Designing a minibinder for the ACB domain of rat enoyl-CoA delta isomerase 2

Target domain: TQQDFENAMNQVKLLKKDPGNEVKLRLYALYKQATEGPCTMPKPGVFDFVNKAKWDAWNALGSLPKETARQNYVDLVSSLSSSSEA

Starting minibinder, 94 residues: SEEEEEEILKKFLKEAEKEGDKLEDEIEEEVKNFDTEEDALEYVSKKASEFIDKAIKKAKSLPKLRGYIPSLLPLFLRFKDYLLSKAKKIKRNQ

Modelled complex:
Amino acid sequence: TQQDFENAMNQVKLLKKDPGNEVKLRLYALYKQATEGPCTMPKPGVFDFVNKAKWDAWNALGSLPKETARQNYVDLVSSLSSSSEA
Amino acid sequence: SEEEEEEILKKFLKEAEKEGDKLEDEIEEEVKNFDTEEDALEYVSKKASEFIDKAIKKAKSLPKLRGYIPSLLPLFLRFKDYLLSKAKKIKRNQ
């Protein structure tokens, strides 16, 4: 739900452990898809490494519906909370 | 002058990035045609190395860029790593 999504976003802000660059990119991409839909930004140049990585991750989601992106975001955050307990 | 060198460097990097953009597009299409990830990565490594060799050769031909070559090589190697990572993702999603 939208409430679950908002709760998940707050939980990410409270993470003490860095989940790593790949997970952060996936969270970013799912957030963008959930809030803005499919990527419509122009492709950044290949030497703009940070923005290129972000664009690639978001664009890879293609036409994933917003509600599915929200649920995937919630699921990913839940998996991080379970892993941080271990 | 320092301004002239920076302008030459900026133009060189812009042109190299444009060629790099074309290489990325080519790789995205061609990688799908390989039977295995290993063959796709070998292709990409060869293409990336050819790009780097050509770009460094061009930089060496411009006397005002000679001092920048140590900084250019890491940038190009990072781009090669990016292309290899992209190829791995494409094959693993097939």
């Amino acid at each position: 739900t939208q409430q679950d999504f908002e709760n998940a976003m707050n939980q990410v802000k409270l993470l003490k452990k860095d989940p790593g660059n790949e997970v952060k990119l996936r969270l970013y991409a799912l957030y963008k898809q959930a809030t803005e839909g499919p990527c419509t930004m122009p492709k950044p140049g290949v030497f703009d490494f940070v923005n290129k990585a972000k664009w690639d991750a978001w664009n890879a989601l293609g036409s994933l519906p917003k509600e599915t992106a929200r649920q995937n975001y919630v699921d990913l955050v839940s998996s991080l909370s379970s892993s941080s307990e271990a | 002058s320092e301004e002239e060198e920076e302008e030459i460097l900026k133009k060189f990097l812009k042109e190299a990035e444009k060629e790099g953009d074309k290489l990325e597009d080519e790789i995205e299409e061609e990688v799908k045609n390989f039977d295995t990830e290993e063959d796709a990565l070998e292709y990409v490594s060869k293409k990336a190395s050819e790009f780097i060799d050509k770009a460094i050769k061009k930089a060496k031909s411009l006397p005002k860029l000679r001092g920048y070559i140590p900084s250019l090589l890491p940038l190009f190697l990072r781009f090669k790593d990016y292309l290899l990572s992209k190829a791995k993702k494409i094959k693993r999603n097939q």

The site centres on a target loop carrying Lys43, Gly45, Val46, Phe47 and Asp48, next to the helical residues Phe49, Lys52, Ala53 and Asp56. The binder meets it mainly with helix 1, which offers acidic side chains, and helix 3, which offers largely hydrophobic ones. Nothing here is measured in a lab: the structures are predicted, and each outcome is a computed judgement of the interface. Every variant makes changes to the current lead, the best binder so far, beginning with the starting design.

Variant 1. Q: Binder Phe51 rests on target Phe47, while binder Tyr82 touches target Lys52 and hydrogen-bonds to Asp56. Is it true that changing phenylalanine 51 and tyrosine 82 to tryptophan leaves predicted binding unaffected? A: No, it drops. The binder has no reliable placement, so its new contacts are unknown. One or both larger rings may crowd the interface.

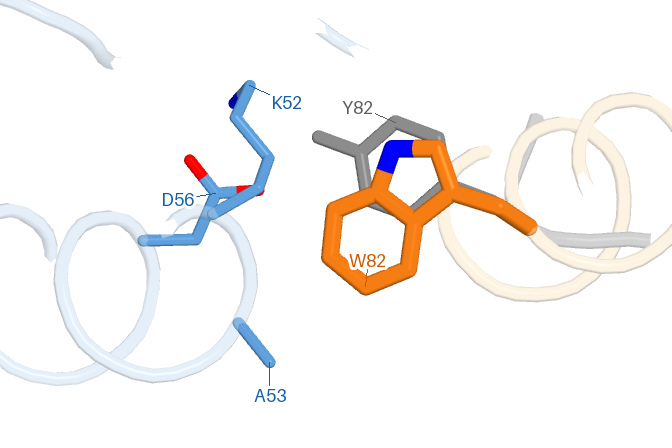
Tyrosine 82 to tryptophan, with the old side chain gray, the new one orange, and target Lys52, Ala53 and Asp56 blue. These views use one predicted model apiece and draw its polar contacts as dashes; the description keeps to bonds found in a majority of the models.

Variant 2. Q: Binder Glu6 makes no lasting target contact. Does changing glutamate 6 to lysine give a tighter or a looser predicted binder than the current lead? A: Tighter, and this becomes the current lead. Lys6 makes no lasting contact either, so the contacts do not explain the gain.

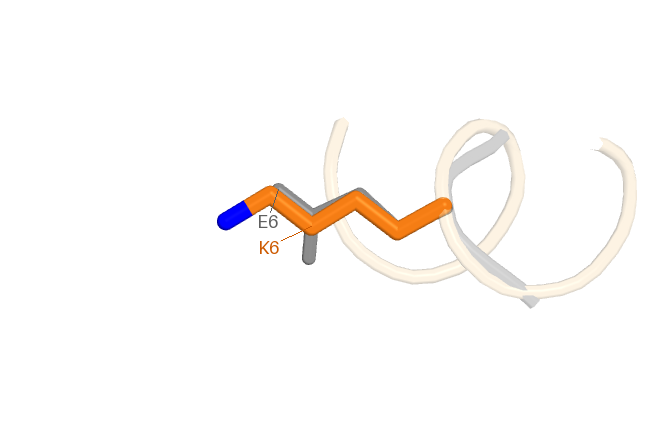
Glutamate 6 to lysine, with no target residue near enough to draw.

Variant 3. Q: Binder Ala16 touches target Phe47, and binder Leu75 touches target Phe47 and Phe49. If alanine 16 and leucine 75 both become tyrosine, is the modelled complex more or less stable? A: Far less stable. No dependable binding arrangement emerges. The space around target Phe47 is probably too tight for at least one added ring.

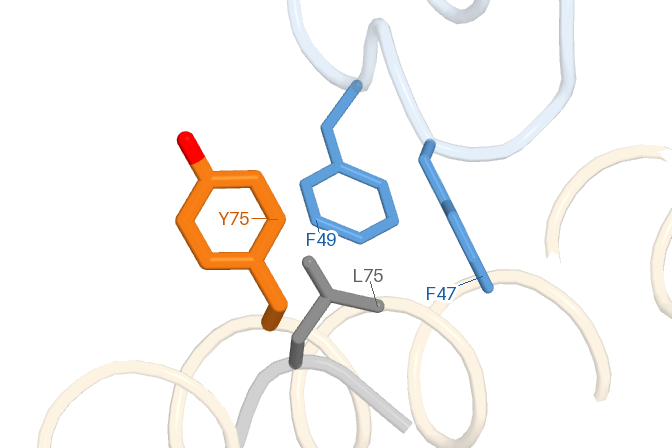
Leucine 75 to tyrosine, beside target Phe47 and Phe49.

Variant 4. Q: Binder Phe76 lies against target Phe47, and binder Arg78 against target Phe49. Does changing phenylalanine 76 to tyrosine and arginine 78 to valine make a better or a worse predicted binder? A: A much worse one, with its position on the target uncertain. Valine may be too short to cover target Phe49, or the new hydroxyl may fit poorly; the two effects are not separated.

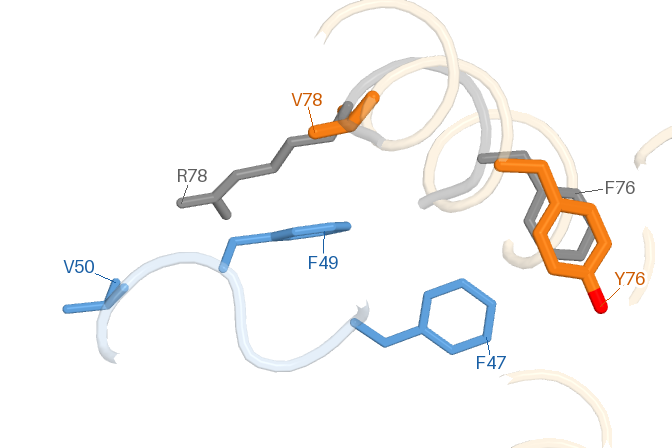
Arginine 78 to valine and phenylalanine 76 to tyrosine, with target Phe47, Phe49 and Val50.

Variant 5. Q: Binder Glu17 touches target Gly45 and Phe47, hydrogen-bonding to the latter's backbone. Binder Glu24 forms salt bridges with target Lys43 and Lys52, and binder Arg78 meets target Phe49. Is a variant taking glutamate 17 to leucine, glutamate 24 to phenylalanine and arginine 78 to tyrosine expected to bind less well? A: Yes, far less well. Its contacts cannot be trusted, but leucine and phenylalanine cannot supply those polar bonds, a plausible cause.

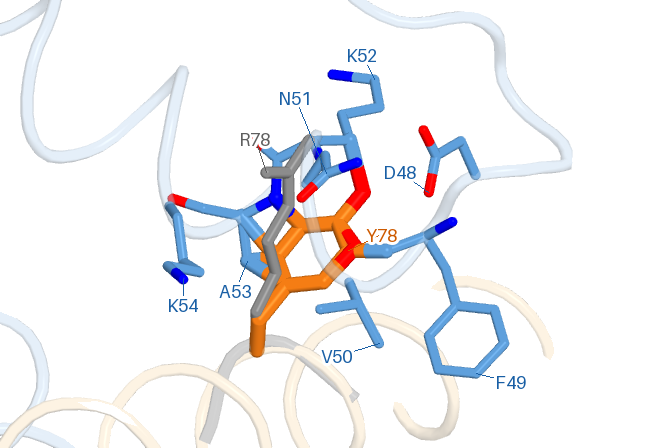
Arginine 78 to tyrosine, with the old binder overlaid on the new pose, near target Asp48, Phe49 and Lys52.

Variant 6. Q: Binder Asp21 hydrogen-bonds to the backbone of target Val46, and binder Tyr82 to target Asp56. Is it true that changing aspartate 21 to serine and tyrosine 82 to phenylalanine leaves predicted binding unaffected? A: Yes, essentially, and the current lead stays. Ser21 only grazes target Val46, while Phe82 still touches target Lys52. New bonds from binder Glu17 to the target Val46 backbone and from binder Lys89 to target Glu22 may offset the losses.

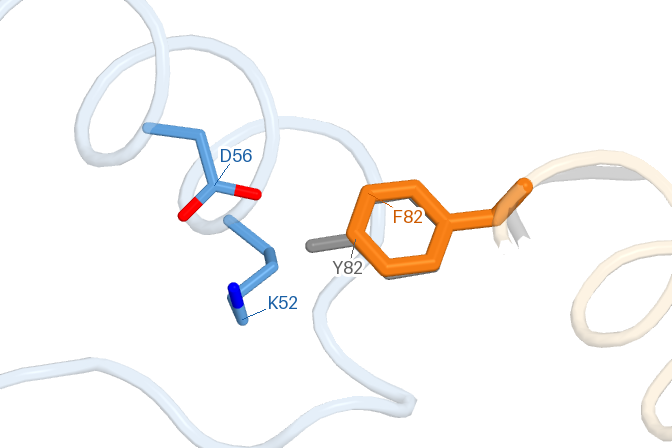
Tyrosine 82 to phenylalanine, with target Lys52 and Asp56.

Variant 7. Q: Binder Leu75 contacts target Phe47 and Phe49, and binder Arg78 shares the latter ring. Does changing leucine 75 to valine and arginine 78 to lysine make modelled binding tighter or looser? A: Slightly tighter, and both changes carry forward. Both positions keep their partners, while binder Tyr82 settles against target Asp56 and binder Phe79 leaves target Phe49. A small adjustment in fit may be responsible.

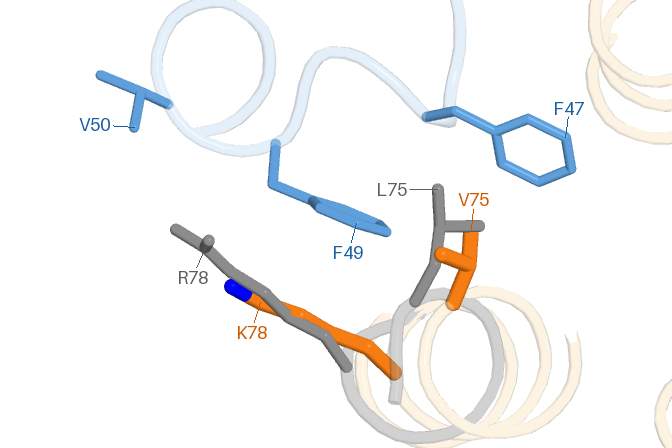
Leucine 75 to valine and arginine 78 to lysine, with target Phe47, Phe49 and Val50.

Variant 8. Q: Binder Asp25 and Glu28 both form salt bridges with target Lys43. On changing aspartate 25 to tyrosine and glutamate 28 to tryptophan, is the predicted complex more or less stable? A: Less stable. Neither ring finds a lasting partner. The target lysine probably prefers a negative charge nearby to aromatic bulk.

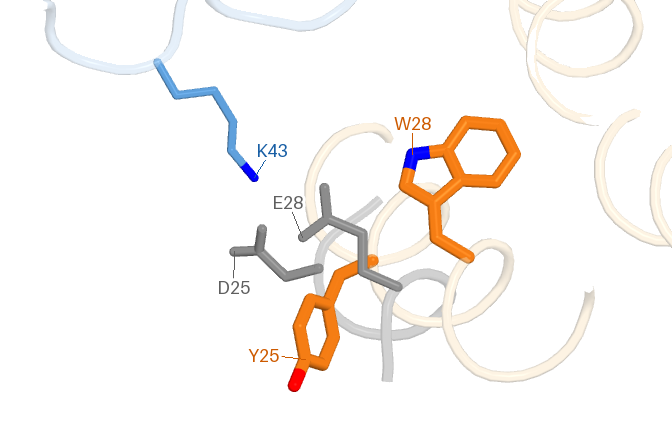
Aspartate 25 to tyrosine and glutamate 28 to tryptophan, near target Lys43.

Variant 9. Q: Binder Ile56, in helix 2, has no consistent target contact. Does changing isoleucine 56 to methionine make a better or a worse predicted binder? A: Neither; it stays comparable and is not kept. Methionine also stays off the target, as fits a mild hydrophobic swap outside the interface.

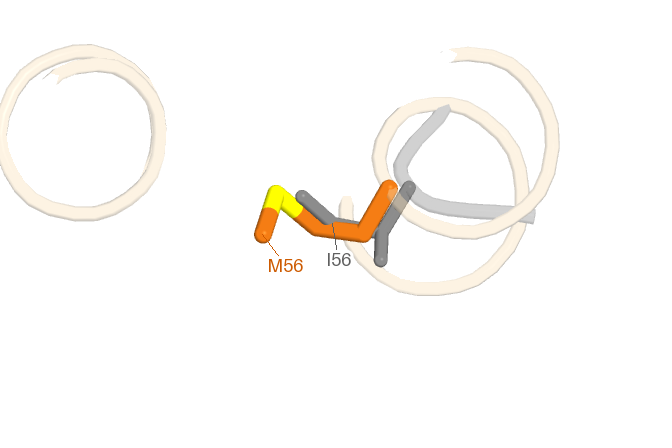
Isoleucine 56 to methionine, with no target residue within drawing range.

Variant 10. Q: Binder Glu17 and Asp21 hydrogen-bond to the target loop's backbone, and binder Lys78 lies on target Phe49. Is a variant taking glutamate 17 to valine, aspartate 21 to valine and lysine 78 to isoleucine expected to bind less well? A: Yes, much less well, with no convincing placement. Valine side chains cannot hydrogen-bond, so a lost grip on the loop is likely, though isoleucine may contribute.

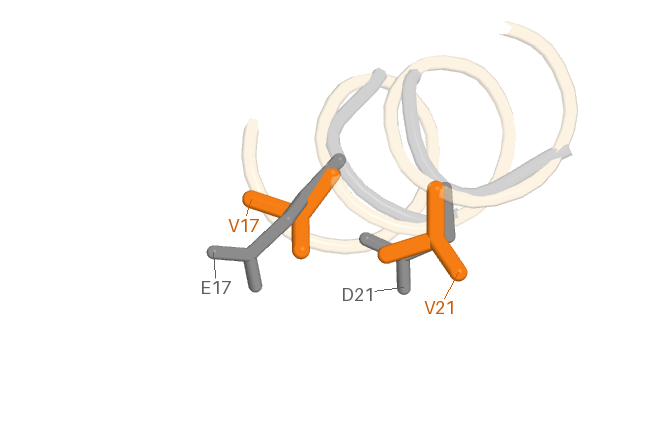
Glutamate 17 and aspartate 21 to valine, with the old binder overlaid on the new pose and no target residue close enough to draw.

Variant 11. Q: Binder Glu28 pairs with target Lys43, and binder Lys78 touches target Phe49. Is it true that changing glutamate 28 to valine and lysine 78 to arginine leaves computed binding unaffected? A: Yes, essentially, so the current lead stands. Val28 gives up the salt bridge, Arg78 keeps the ring contact, and binder Lys86 gains a bridge to target Asp56. Glu28 seems dispensable, suggesting that variant 8 suffers from losing Asp25 or from adding bulk.

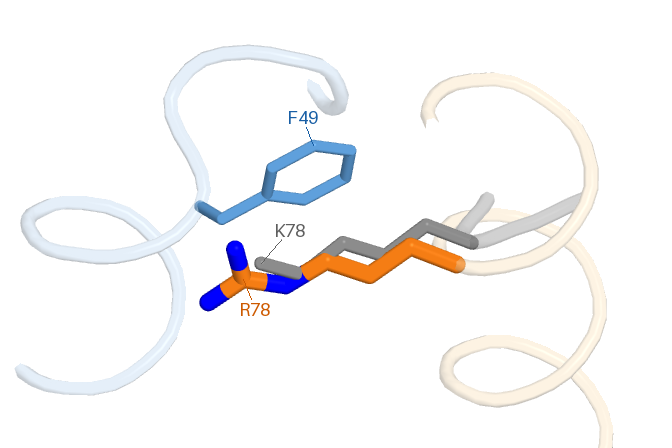
Lysine 78 to arginine, beside target Phe49.

Variant 12. Q: Binder Asp21 bonds to the backbone of target Val46, and binder Val75 touches target Phe47 and Phe49. On changing aspartate 21 to isoleucine and valine 75 to leucine, is the modelled complex more or less stable? A: Far less stable, with no trustworthy arrangement. Earlier leads accommodate Leu75, so the likelier cause is a branched, nonpolar residue at 21 facing the target's polar backbone.

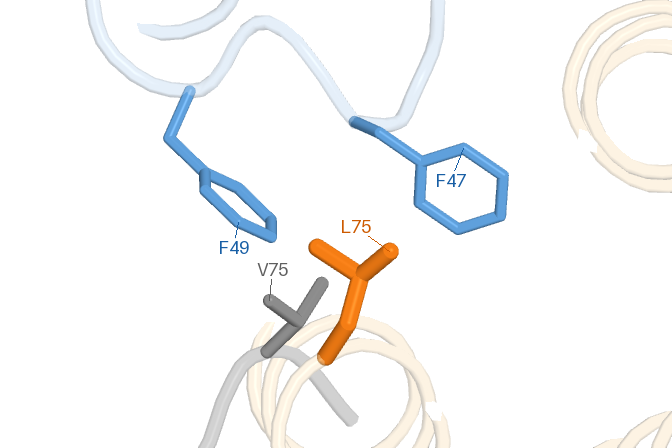
Valine 75 to leucine, with target Phe47 and Phe49.

Variant 13. Q: Binder Glu24 and Glu28 pair with target Lys52 and Lys43 respectively, and binder Tyr82 bonds to target Asp56. Does changing glutamate 24 to aspartate, glutamate 28 to histidine and tyrosine 82 to phenylalanine make predicted binding tighter or looser? A: Slightly tighter, and all three enter the current lead. Asp24 keeps its salt bridge, His28 has no regular partner, and Phe82 touches target Lys52. Binder Glu17 adds a bond to the target Val46 backbone and binder Phe79 regains target Phe49, which may outweigh the lost bonds.

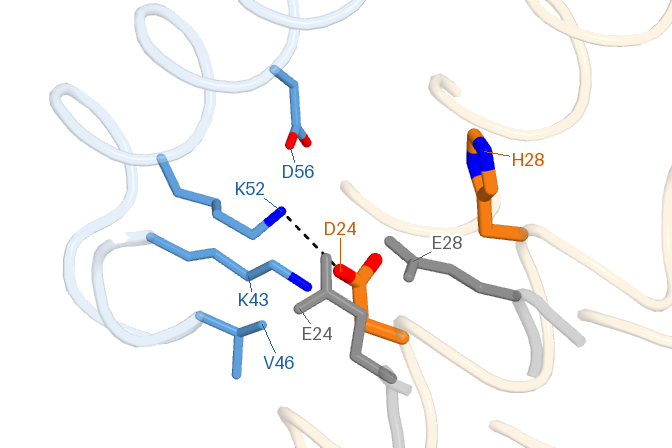
Glutamate 24 to aspartate and glutamate 28 to histidine, with target Lys43, Val46, Lys52 and Asp56.

Variant 14. Q: Binder Asp21 bonds to the target Val46 backbone, binder Val75 meets target Phe47 and Phe49, and binder Phe82 meets target Lys52. Does changing aspartate 21 to glutamate, valine 75 to leucine and phenylalanine 82 to tyrosine make a better or a worse predicted binder? A: A far worse one, whose contacts cannot be assigned. Leu75 and Tyr82 both occur in earlier leads, so suspicion falls on Glu21, which keeps the charge but may be too long.

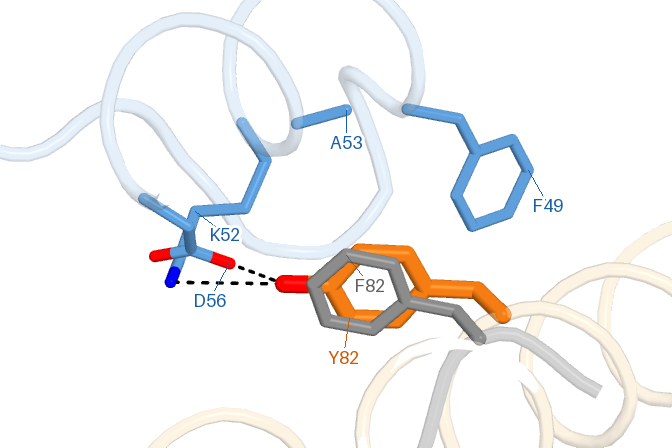
Phenylalanine 82 to tyrosine, with target Phe49, Lys52, Ala53 and Asp56.

Variant 15. Q: Binder Ile8 has no lasting target contact, and binder Lys89 only brushes target Glu22 and Leu25. Is a variant taking isoleucine 8 to alanine and lysine 89 to arginine expected to bind less well? A: No, it is predicted to bind better and becomes the current lead. Arg89 forms a salt bridge with target Glu22 and rests on Leu25. Binder Phe82 adds target Phe49 and Ala53, while binder Val75 leaves that ring. Arginine's reach probably helps, though an indirect effect of Ala8 remains possible.

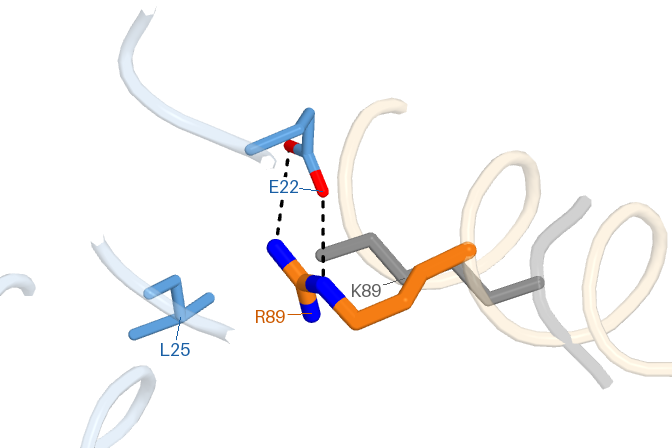
Lysine 89 to arginine, with target Glu22 and Leu25.

Variant 16. Q: Binder Pro74 has no regular target partner, binder Lys78 touches target Phe49, and binder Lys86 pairs with target Asp56 while close to target Lys52. Is it true that changing proline 74 to asparagine, lysine 78 to arginine and lysine 86 to alanine leaves predicted binding unaffected? A: No, it rises, and all three are kept. Arg78 stays on the ring, Asn74 and Ala86 lack steady contacts, and binder Leu13 replaces Phe51 against target Phe47. Relieving repulsion between the lysines or removing a helical proline may help, but neither is tested alone.

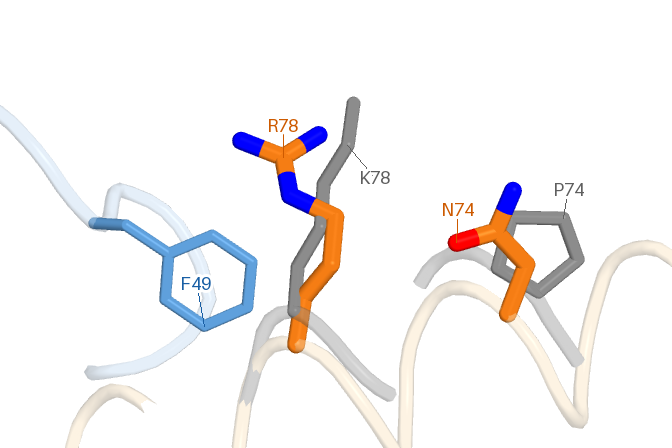
Lysine 78 to arginine and proline 74 to asparagine, with target Phe49.

Variant 17. Q: Binder Glu17 bonds to the backbone of target Val46 and Phe47, while binder Phe76 and Arg78 touch target Phe47 and Phe49 respectively. Does changing glutamate 17 to isoleucine, phenylalanine 76 to arginine and arginine 78 to isoleucine make modelled binding tighter or looser? A: Much looser. The isoleucines still touch the target's rings, but position 17 loses its hydrogen bonds, and binder positions 13, 16 and 76 lose target Phe47. The missing bonds are a likely factor, as in variants 5 and 10.

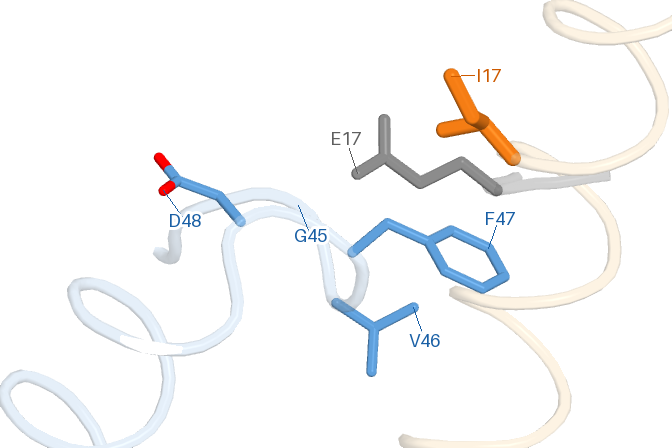
Glutamate 17 to isoleucine, with target Gly45, Val46, Phe47 and Asp48.

Variant 18. Q: Binder Asp81, in helix 3, makes no consistent target contact. On changing aspartate 81 to glutamine, is the predicted complex more or less stable? A: About equally stable, and the current lead stays. Gln81 finds no partner either, and small packing exchanges around target Val46 and Phe47 appear to cancel.

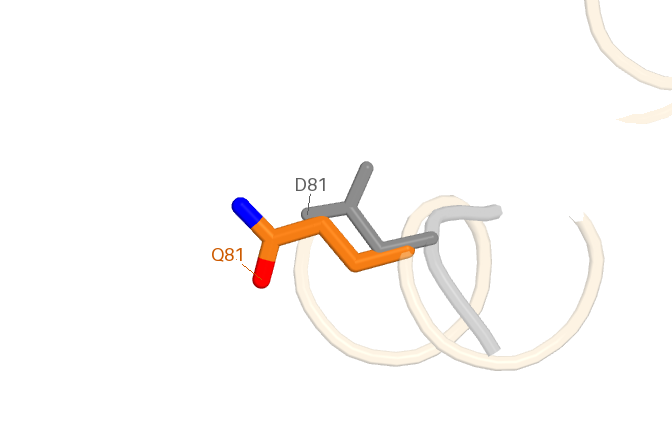
Aspartate 81 to glutamine, with no target residue near enough to show.

Variant 19. Q: Binder Phe76 leans on target Phe47. Does changing phenylalanine 76 to glutamate make a better or a worse predicted binder? A: Neither; it stays comparable and is not adopted. Glu76 only skims target Phe47, and binder Leu13 loses touch with it. The ring at 76 thus seems optional, which shifts suspicion in variant 4 toward Val78.

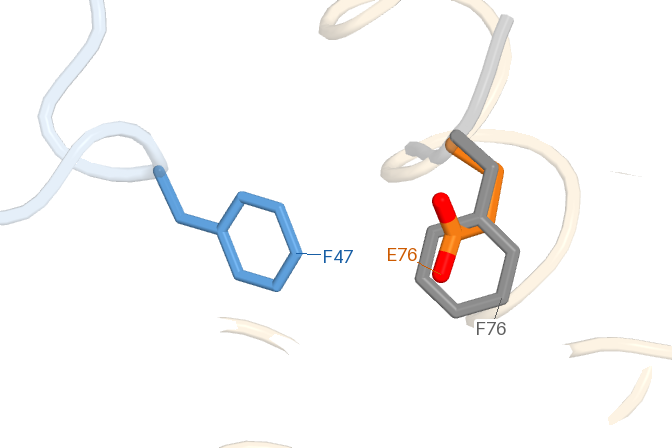
Phenylalanine 76 to glutamate, beside target Phe47.

The best design overall is variant 16, which builds on variants 2, 7, 13 and 15. It is predicted to bind far better than the starting design, with a confidently modelled interface.

Final sequence: SEEEEKEALKKFLKEAEKEGDKLDDEIHEEVKNFDTEEDALEYVSKKASEFIDKAIKKAKSLPKLRGYIPSLLNVFLRFKDFLLSAAKRIKRNQ

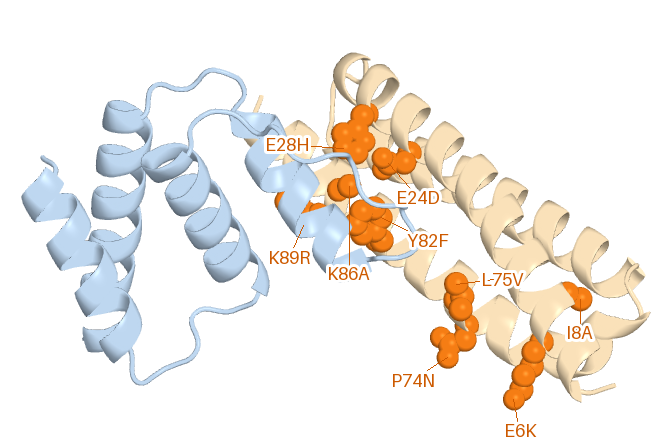
The final complex, with the target pale blue, the binder pale orange and side chains that differ from the start as orange spheres.

The predictions favor a binder that holds the target loop's backbone with polar groups while surrounding its hydrophobic side chains. Binder Glu17 and Asp21 supply the hydrogen bonds. Position 21 seems to need a short polar residue: serine is tolerated, while variants carrying valine, isoleucine or glutamate fare far worse. Binder Leu13, Ala16, Val75, Phe79 and the replaceable Phe76 enclose target Phe47, and binder Arg78, Phe79 and Phe82 cover target Phe49. Either arginine or lysine serves at 78. Around this patch, opposite charges pair: binder Asp24 with target Lys52, binder Asp25 with target Lys43, and binder Arg89 with target Glu22.

The predictions disfavor nonpolar residues at binder positions 17 and 21, valine, isoleucine or tyrosine at 78, aromatics replacing both acids at 25 and 28, and bulkier rings at 16 and 75 or at 51 and 82. All of these cautions come from combined changes, so the share belonging to any one position remains an inference.